# Fitting a minibinder to a strand edge and its neighbouring helix

An exposed β-strand edge offers backbone hydrogen bonds, but a partner that pairs with it must also fit its side chains against whatever lies alongside, here a helix bearing both nonpolar and charged residues. That is the problem posed by this site on a ModE family transcriptional regulator from a Thermoprotei archaeon. All structures and binding changes below are computed predictions, not measurements.

Target sequence: MHVNLIVKYKVWFESEKGDFVLGPGGIELLKAIHETGSIRKACEKCGWSYKRALNYLNSLEETLGTKITVRKRGGRRGGGTVLTDEALRLVNVYSEVCRKIEEGIHEVKFKNIRGSGSHHSGESEPHRFTHL

Starting binder, 84 residues: MDIVFKVKVTIYDEDGEPVFTIELSYRLGEDGSKSNPIIINVTPYDPEKFKKLYINLVFYFLKNFGDDDSDVKLELPLELEEED

Modelled complex:
């Protein structure tokens, strides 16, 4: 089979009722909070307003019925913000699934289209949604 | 809290036309456990052209997103025309 194929994928979480819960943008925000220890710095990194991020995190906590962030006591210097273990678990599961998708796409392409999987012309960056 | 993990993979040809879409879901338990994946949708837009690719992708995702030797439920027609 001689075709150049472009593979795009989306990964997200829904509630059992089918409501959207968490996708690549939210995962990127959570990762940035984990890396920086600061919601404000995470917002700068991800292009979110601070108010949007707070509303999103509150809505996420309501939907999941568990805390996603907790304040680290630090006094007037703003302290810090850390992800809960549950939030880290969601980020890690999301990242692992995306990694498996990337490996699968690469493996299938090599076997079915003469070994040019990850080197496809026009490779899109949808797998980057899952990295962040 | 029960949440459902969703995956949608779409393959396009070089002209940007879709040739295959597969959608999967599975439940993520509170203890980190995962259910077996359920194929929600398979849309082969040109099944004769990419039949082997569709089959390989479907089986890869069913195998790699399941946790163990649990049964995999196929809720959509995965029948592809035979090449004889």
């Amino acid at each position: 089979m001689h075709v150049n194929l472009i593979v795009k994928y989306k990964v997200w979480f829904e509630s059992e009722k089918g409501d959207f819960v968490l996708g690549p943008g939210g995962i990127e925000l959570l990762k940035a909070i984990h890396e920086t220890g600061s919601i404000r710095k995470a917002c700068e990194k991800c292009g979110w307003s601070y108010k949007r991020a707070l509303n999103y995190l509150n809505s996420l906590e309501e939907t999941l019925g568990t805390k996603i962030t907790v304040r680290k006591r630090g006094g007037r210097r703003g302290g810090g913000t850390v992800l809960t273990d549950e939030a880290l678990r969601l980020v890690n599961v999301y990242s692992e699934v995306c990694r498996k998708i990337e490996e699968g796409i690469h493996e299938v392409k090599f076997k079915n289209i003469r070994g040019s999987g990850s080197h496809h012309s026009g490779e899109s960056e949808p797998h980057r949604f899952t990295h962040l | 809290m029960d949440i459902v993990f969703k995956v949608k993979v779409t393959i396009y040809d070089e002209d940007g036309e879709p040739v295959f879409t597969i959608e999967l879901s599975y439940r993520l338990g509170e203890d980190g456990s995962k259910s077996n994946p359920i194929i929600i949708n398979v849309t082969p837009y040109d099944p004769e052209k990419f039949k082997k690719l569709y089959i390989n992708l479907v089986f890869y995702f069913l195998k790699n997103f399941g946790d163990d030797d649990s049964d995999v439920k196929l809720e959509l027609p995965l029948e592809l025309e035979e090449e004889d």

The binder's first strand pairs with the target's backbone from I6 to E14, while its helix lies along the target helix running through V97, I101 and V108. Each step makes one or two swaps in the current lead, initially the starting binder, and is compared with it.

## Step 1: I3L/N64V

I3L/N64V ranks higher and becomes the current lead. Binder I3 touches only target F13, whereas leucine, branching farther from the backbone, also reaches V21 and L64. On the binder helix, valine rests against target K100, which asparagine only grazed. Both swaps plausibly improve nonpolar packing, but their contributions cannot be separated.

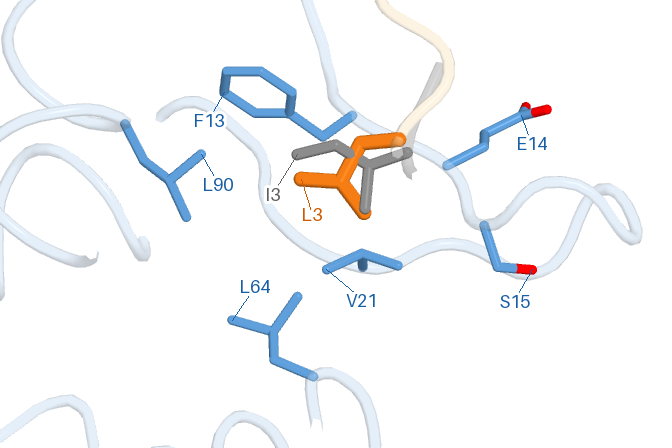
I3L, with the old side chain in gray, the new one in orange, and target residues including F13, V21 and L64 in blue. Throughout, dashed lines are the polar contacts of just the one model drawn; the text follows the consensus of the predictions, so the two can differ.

## Step 2: V9I

With V9I, predicted binding is unchanged, so valine stays. Either side chain at this strand position lies against target Y9. The extra carbon seems to fit without adding anything useful.

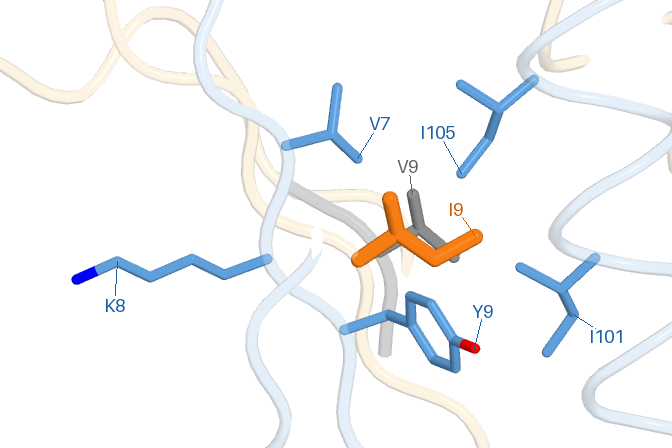
V9I among target V7, Y9, I101 and I105.

## Step 3: I11V/F65A

I11V/F65A ranks about level with the current lead and is not kept. Valine preserves the strand's contacts with target L5 and V7. On the helix, alanine gives up the phenylalanine's contact with target V97, while binder Y60 picks up target V108. The ring at binder position 65 appears dispensable in this combination.

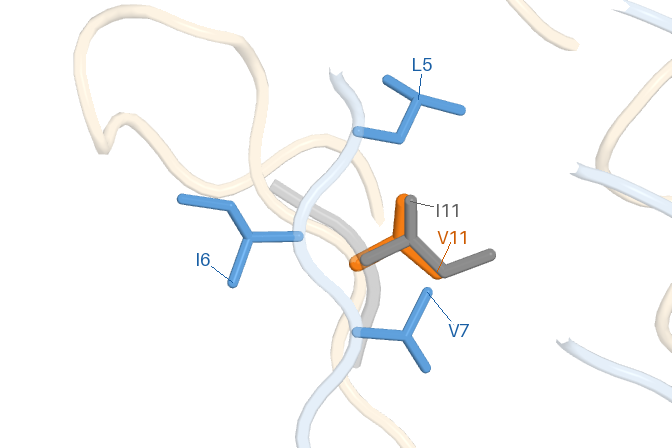
I11V beside target L5, I6 and V7.

## Step 4: D13N/Y60M

D13N/Y60M brings neither a predicted gain nor a loss, and the current lead stands. Binder loop residue 13 only skims target N4 and L5, charged or not. On the helix, methionine covers target G104 as tyrosine did and extends to V108, suggesting that a flexible nonpolar chain can stand in for the ring.

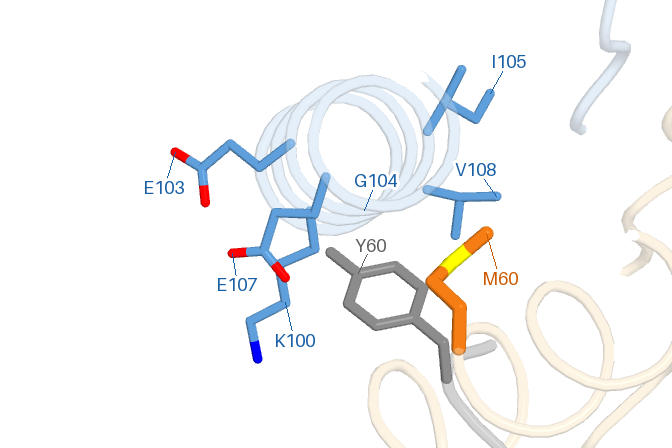
Y60M facing the target helix around G104 and V108.

## Step 5: Y60M/F65E

Y60M/F65E ranks lower and is dropped. Methionine again meets target G104 and V108, while glutamate loses the contact that binder F65 made with target V97. Since Y60M and F65A each appeared in a neutral pair, the likelier problem is placing a charge beside this nonpolar patch.

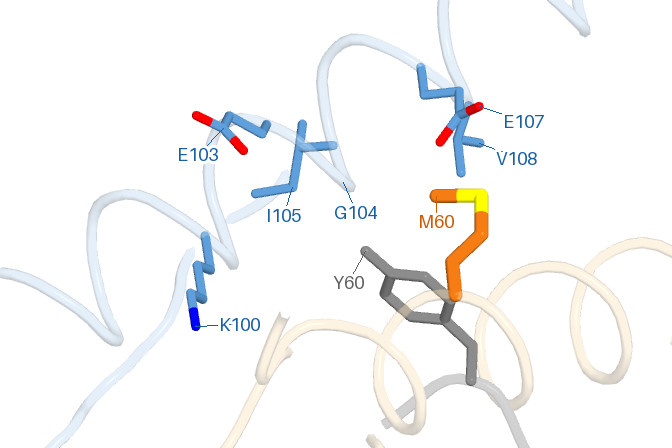
Y60M with target K100, G104, I105 and V108.

## Step 6: I11R/E14V

I11R/E14V gives a large predicted loss and is discarded. In the current lead, binder I11 nestles against target L5 and V7, and binder E14 hydrogen-bonds with target N4. The variant cannot be placed reliably, so its contacts are unknown. Forcing arginine between nonpolar side chains could be responsible, as could disturbing the loop's hydrogen bonds.

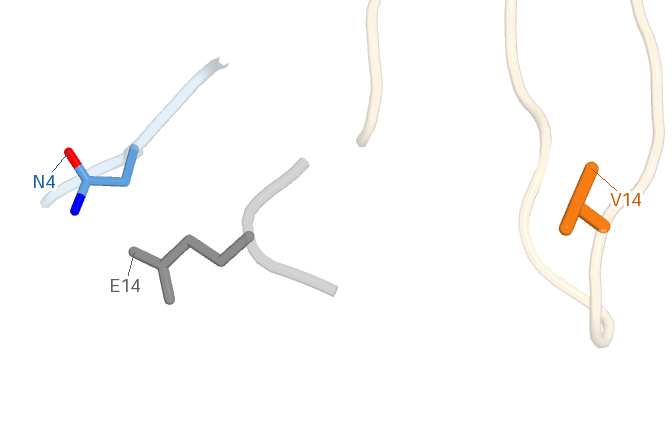
E14V near target N4, with the variant laid onto the current lead's pose.

## Step 7: Y26H/Y60W

Y26H/Y60W leaves the ranking essentially where it was, and neither swap is retained. On the binder's second strand, histidine loses a marginal contact with target V97. Tryptophan spreads beyond target G104 onto E103 and E107, but covering these charged neighbours brings no evident benefit in this pair.

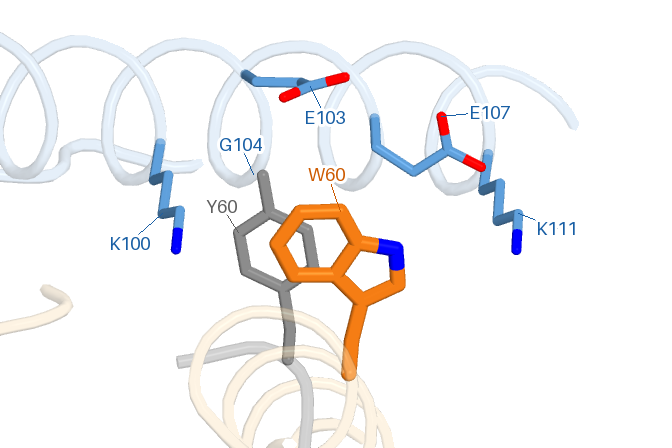
Y60W alongside target E103, G104 and E107.

## Step 8: L28Q/F61H

The modelled interface deteriorates with L28Q/F61H, so both swaps are left behind. Binder loop residue L28 leans on target F13, whereas glutamine merely brushes V93. On the helix, histidine loses the phenylalanine's light touch on target I101. Both swaps put polar groups near nonpolar surface, and either could account for the loss.

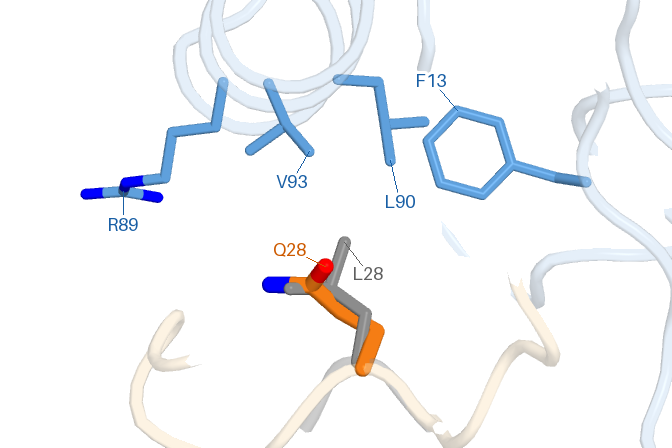
L28Q near target F13, R89, L90 and V93.

## Step 9: I11R/D13L

I11R/D13L ranks far worse and is set aside. No dependable arrangement of the complex emerges. Binder D13 had only glancing contacts, while I11 sat against target L5 and V7. A second large loss involving I11R points toward the arginine, although it is not tested alone.

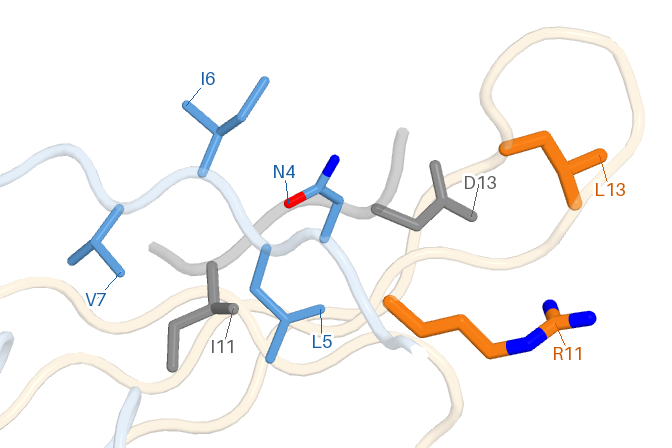
I11R and D13L near target N4, L5, I6 and V7, with the variant superimposed on the current lead's pose.

## Step 10: N56R/D71E

N56R/D71E produces a predicted gain, and both swaps join the current lead. Binder N56, on the helix, hardly reaches target K111. Arginine lies against target V108 and hydrogen-bonds to N112, which suits its long aliphatic stem and polar tip. Binder position 71, on the fourth strand, has no lasting target contact before or after. The contacts make N56R the more plausible contributor, but the pair does not isolate it.

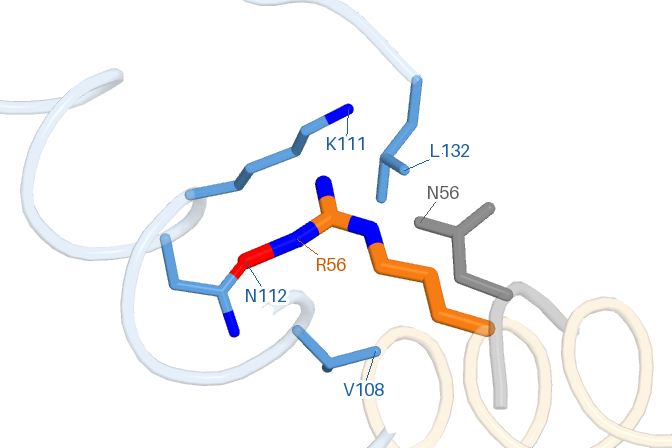
N56R with target V108, K111 and N112.

## Step 11: I11Q/E14Y

Predicted binding is sharply reduced by I11Q/E14Y, which is not carried forward. The swaps replace the binder side chains that meet target L5 and V7 and target N4, respectively, and the binder's placement becomes uncertain. Glutamine is neutral, so polarity even without charge may be unwelcome at binder position 11, though the tyrosine could also contribute.

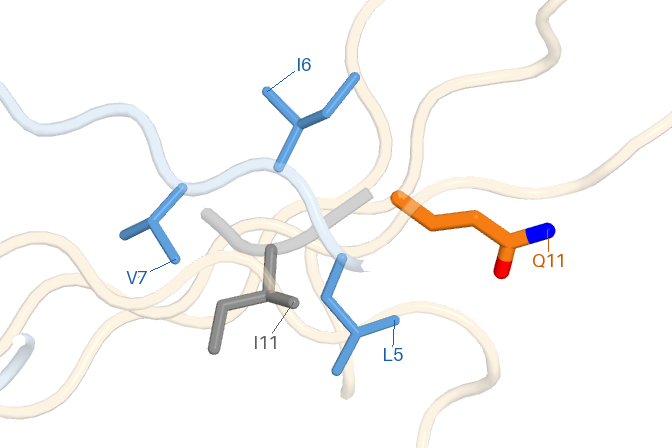
I11Q beside target L5, I6 and V7, with the variant overlaid on the current lead's pose.

## Step 12: Y26Q

Y26Q ranks better and becomes the current lead. Neither tyrosine nor glutamine holds a contact with the target from this second-strand position. Elsewhere, binder L3 gains target L90, binder F5 loses target V11, and binder E14 loses a hydrogen bond to target N4. The effect may be indirect, as these contacts do not explain it.

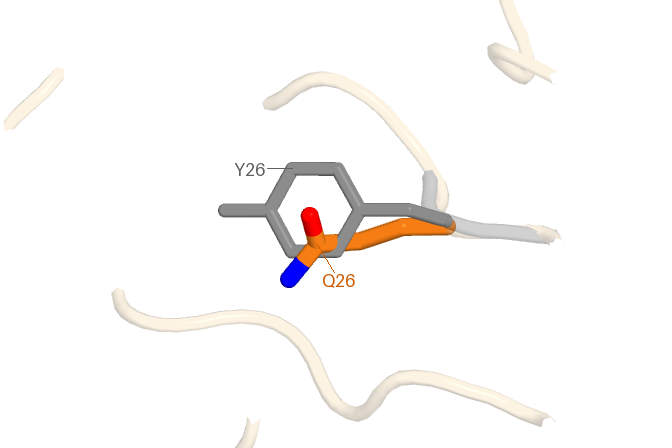
Y26Q, with no target residue close enough to be drawn.

## Step 13: K8R

K8R makes no appreciable difference to the ranking, so lysine remains. Both residues pair through their backbone with target K10 and lie along target W12. Strand pairing uses main-chain atoms, and either long side chain can presumably cover the indole ring.

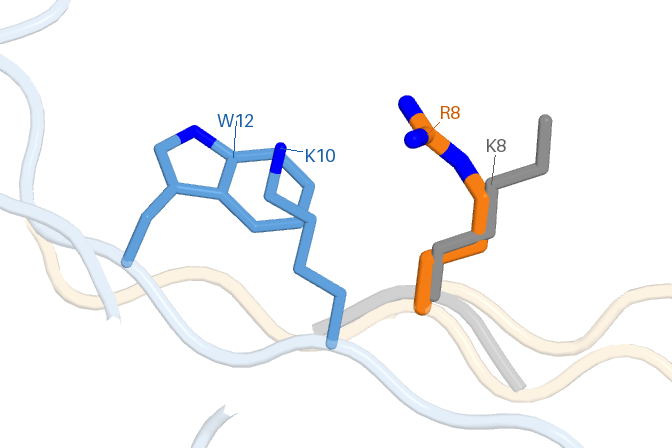
K8R next to target K10 and W12.

## Step 14: V9H/Y60L

With V9H/Y60L, the modelled interface deteriorates greatly, and the current lead is retained. Histidine keeps valine's contact with target Y9 and adds V7 and I101, while binder F61 loses its hold on target I101. Leucine covers target G104 and V108 but lacks tyrosine's hydrogen bond to the target K100 backbone. A salt bridge also appears between binder K63 and target E107. Methionine, which has no hydroxyl either, was tolerated at binder position 60 in step 4, so suspicion falls on crowding by the polar histidine ring.

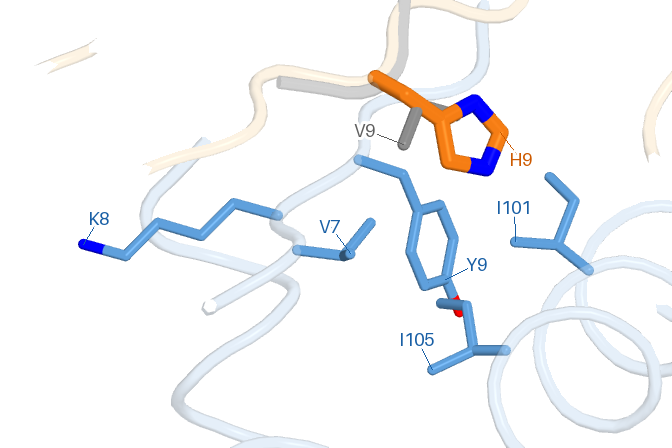
V9H among target V7, Y9, I101 and I105.

## Step 15: V9F

V9F alone ranks far lower and is rejected. Phenylalanine reaches target I101 as well as Y9, but binder F50, L53 and F61 lose their contacts with target L5, V108 and I101, respectively. With isoleucine tolerated and both ring-bearing variants faring badly, shape seems to matter here: even a nonpolar ring may displace the surrounding packing.

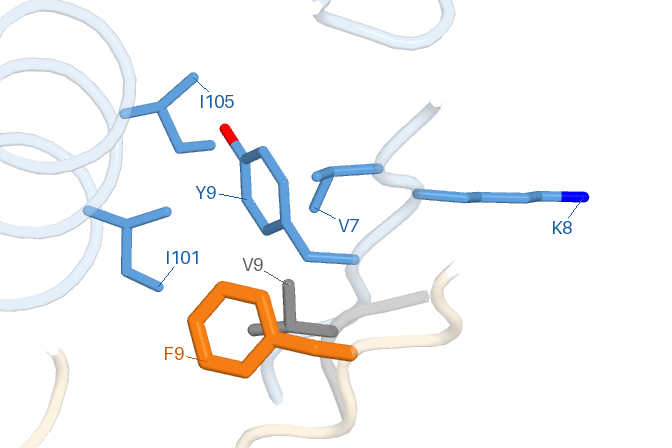
V9F with target V7, Y9, I101 and I105.

## Step 16: I11F/Y60F

I11F/Y60F is a predicted loss and is not adopted. Binder F11 keeps target V7 but loses L5. Binder F60 covers target G104, I105 and V108 without the hydrogen bond to K100. The binder shifts, gaining a salt bridge from its D68 to target K100, while its F50 leaves target V3 and L5 and its L28 leaves target V93. Extra bulk on the strand may drive the shift, but either swap could contribute.

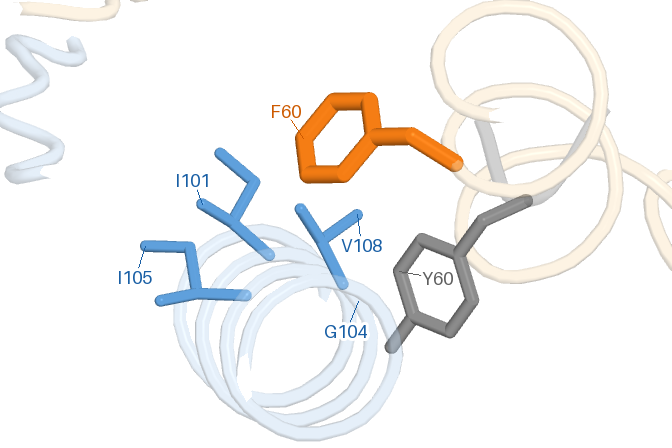
Y60F near target I101, G104, I105 and V108, with the old binder laid onto the new pose.

## The final design

The best design is the lead from step 12. It carries I3L/Y26Q/N56R/N64V/D71E, ranks far higher than the start, and has a confidently predicted interface.

Final sequence: MDLVFKVKVTIYDEDGEPVFTIELSQRLGEDGSKSNPIIINVTPYDPEKFKKLYIRLVFYFLKVFGDDDSEVKLELPLELEEED

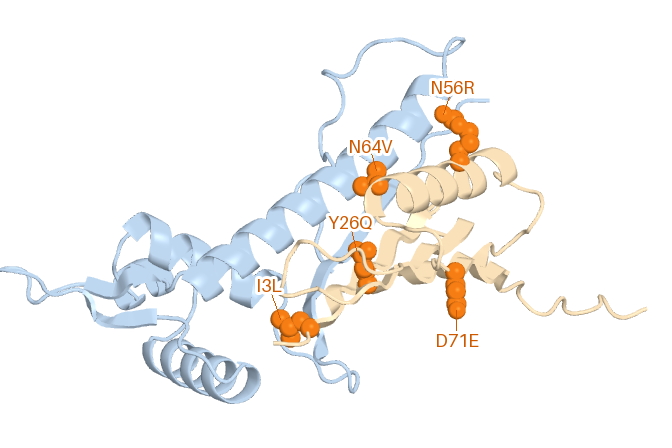
The whole final complex, with the target in pale blue, the binder in pale orange, and side chains that differ from the start as orange spheres.

## What this target wants from a binder

The predictions favor a strand that pairs with the target through the backbone of binder positions 4, 6, 8, 10 and 12, with nonpolar side chains in between. Leucine suits binder position 3, facing the target's F13, V21, L64 and L90. Binder positions 9 and 11 look the most demanding, and both do best with compact, β-branched valine or isoleucine.

On the binder helix, the favored design has arginine at 56 reaching target V108 and N112, phenylalanine at 61 and valine at 64. Binder position 60, over the side-chain-free target G104, appears to accept tyrosine, methionine or tryptophan. Away from direct contact, glutamine ranks above tyrosine at binder position 26.

The predictions argue against rings at binder position 9, polar or bulky residues at 11, polar replacements at 28 and 61 together, and a negative charge at 65. Only the warning against phenylalanine at 9 rests on a single swap, and the rest are inferred from pairs.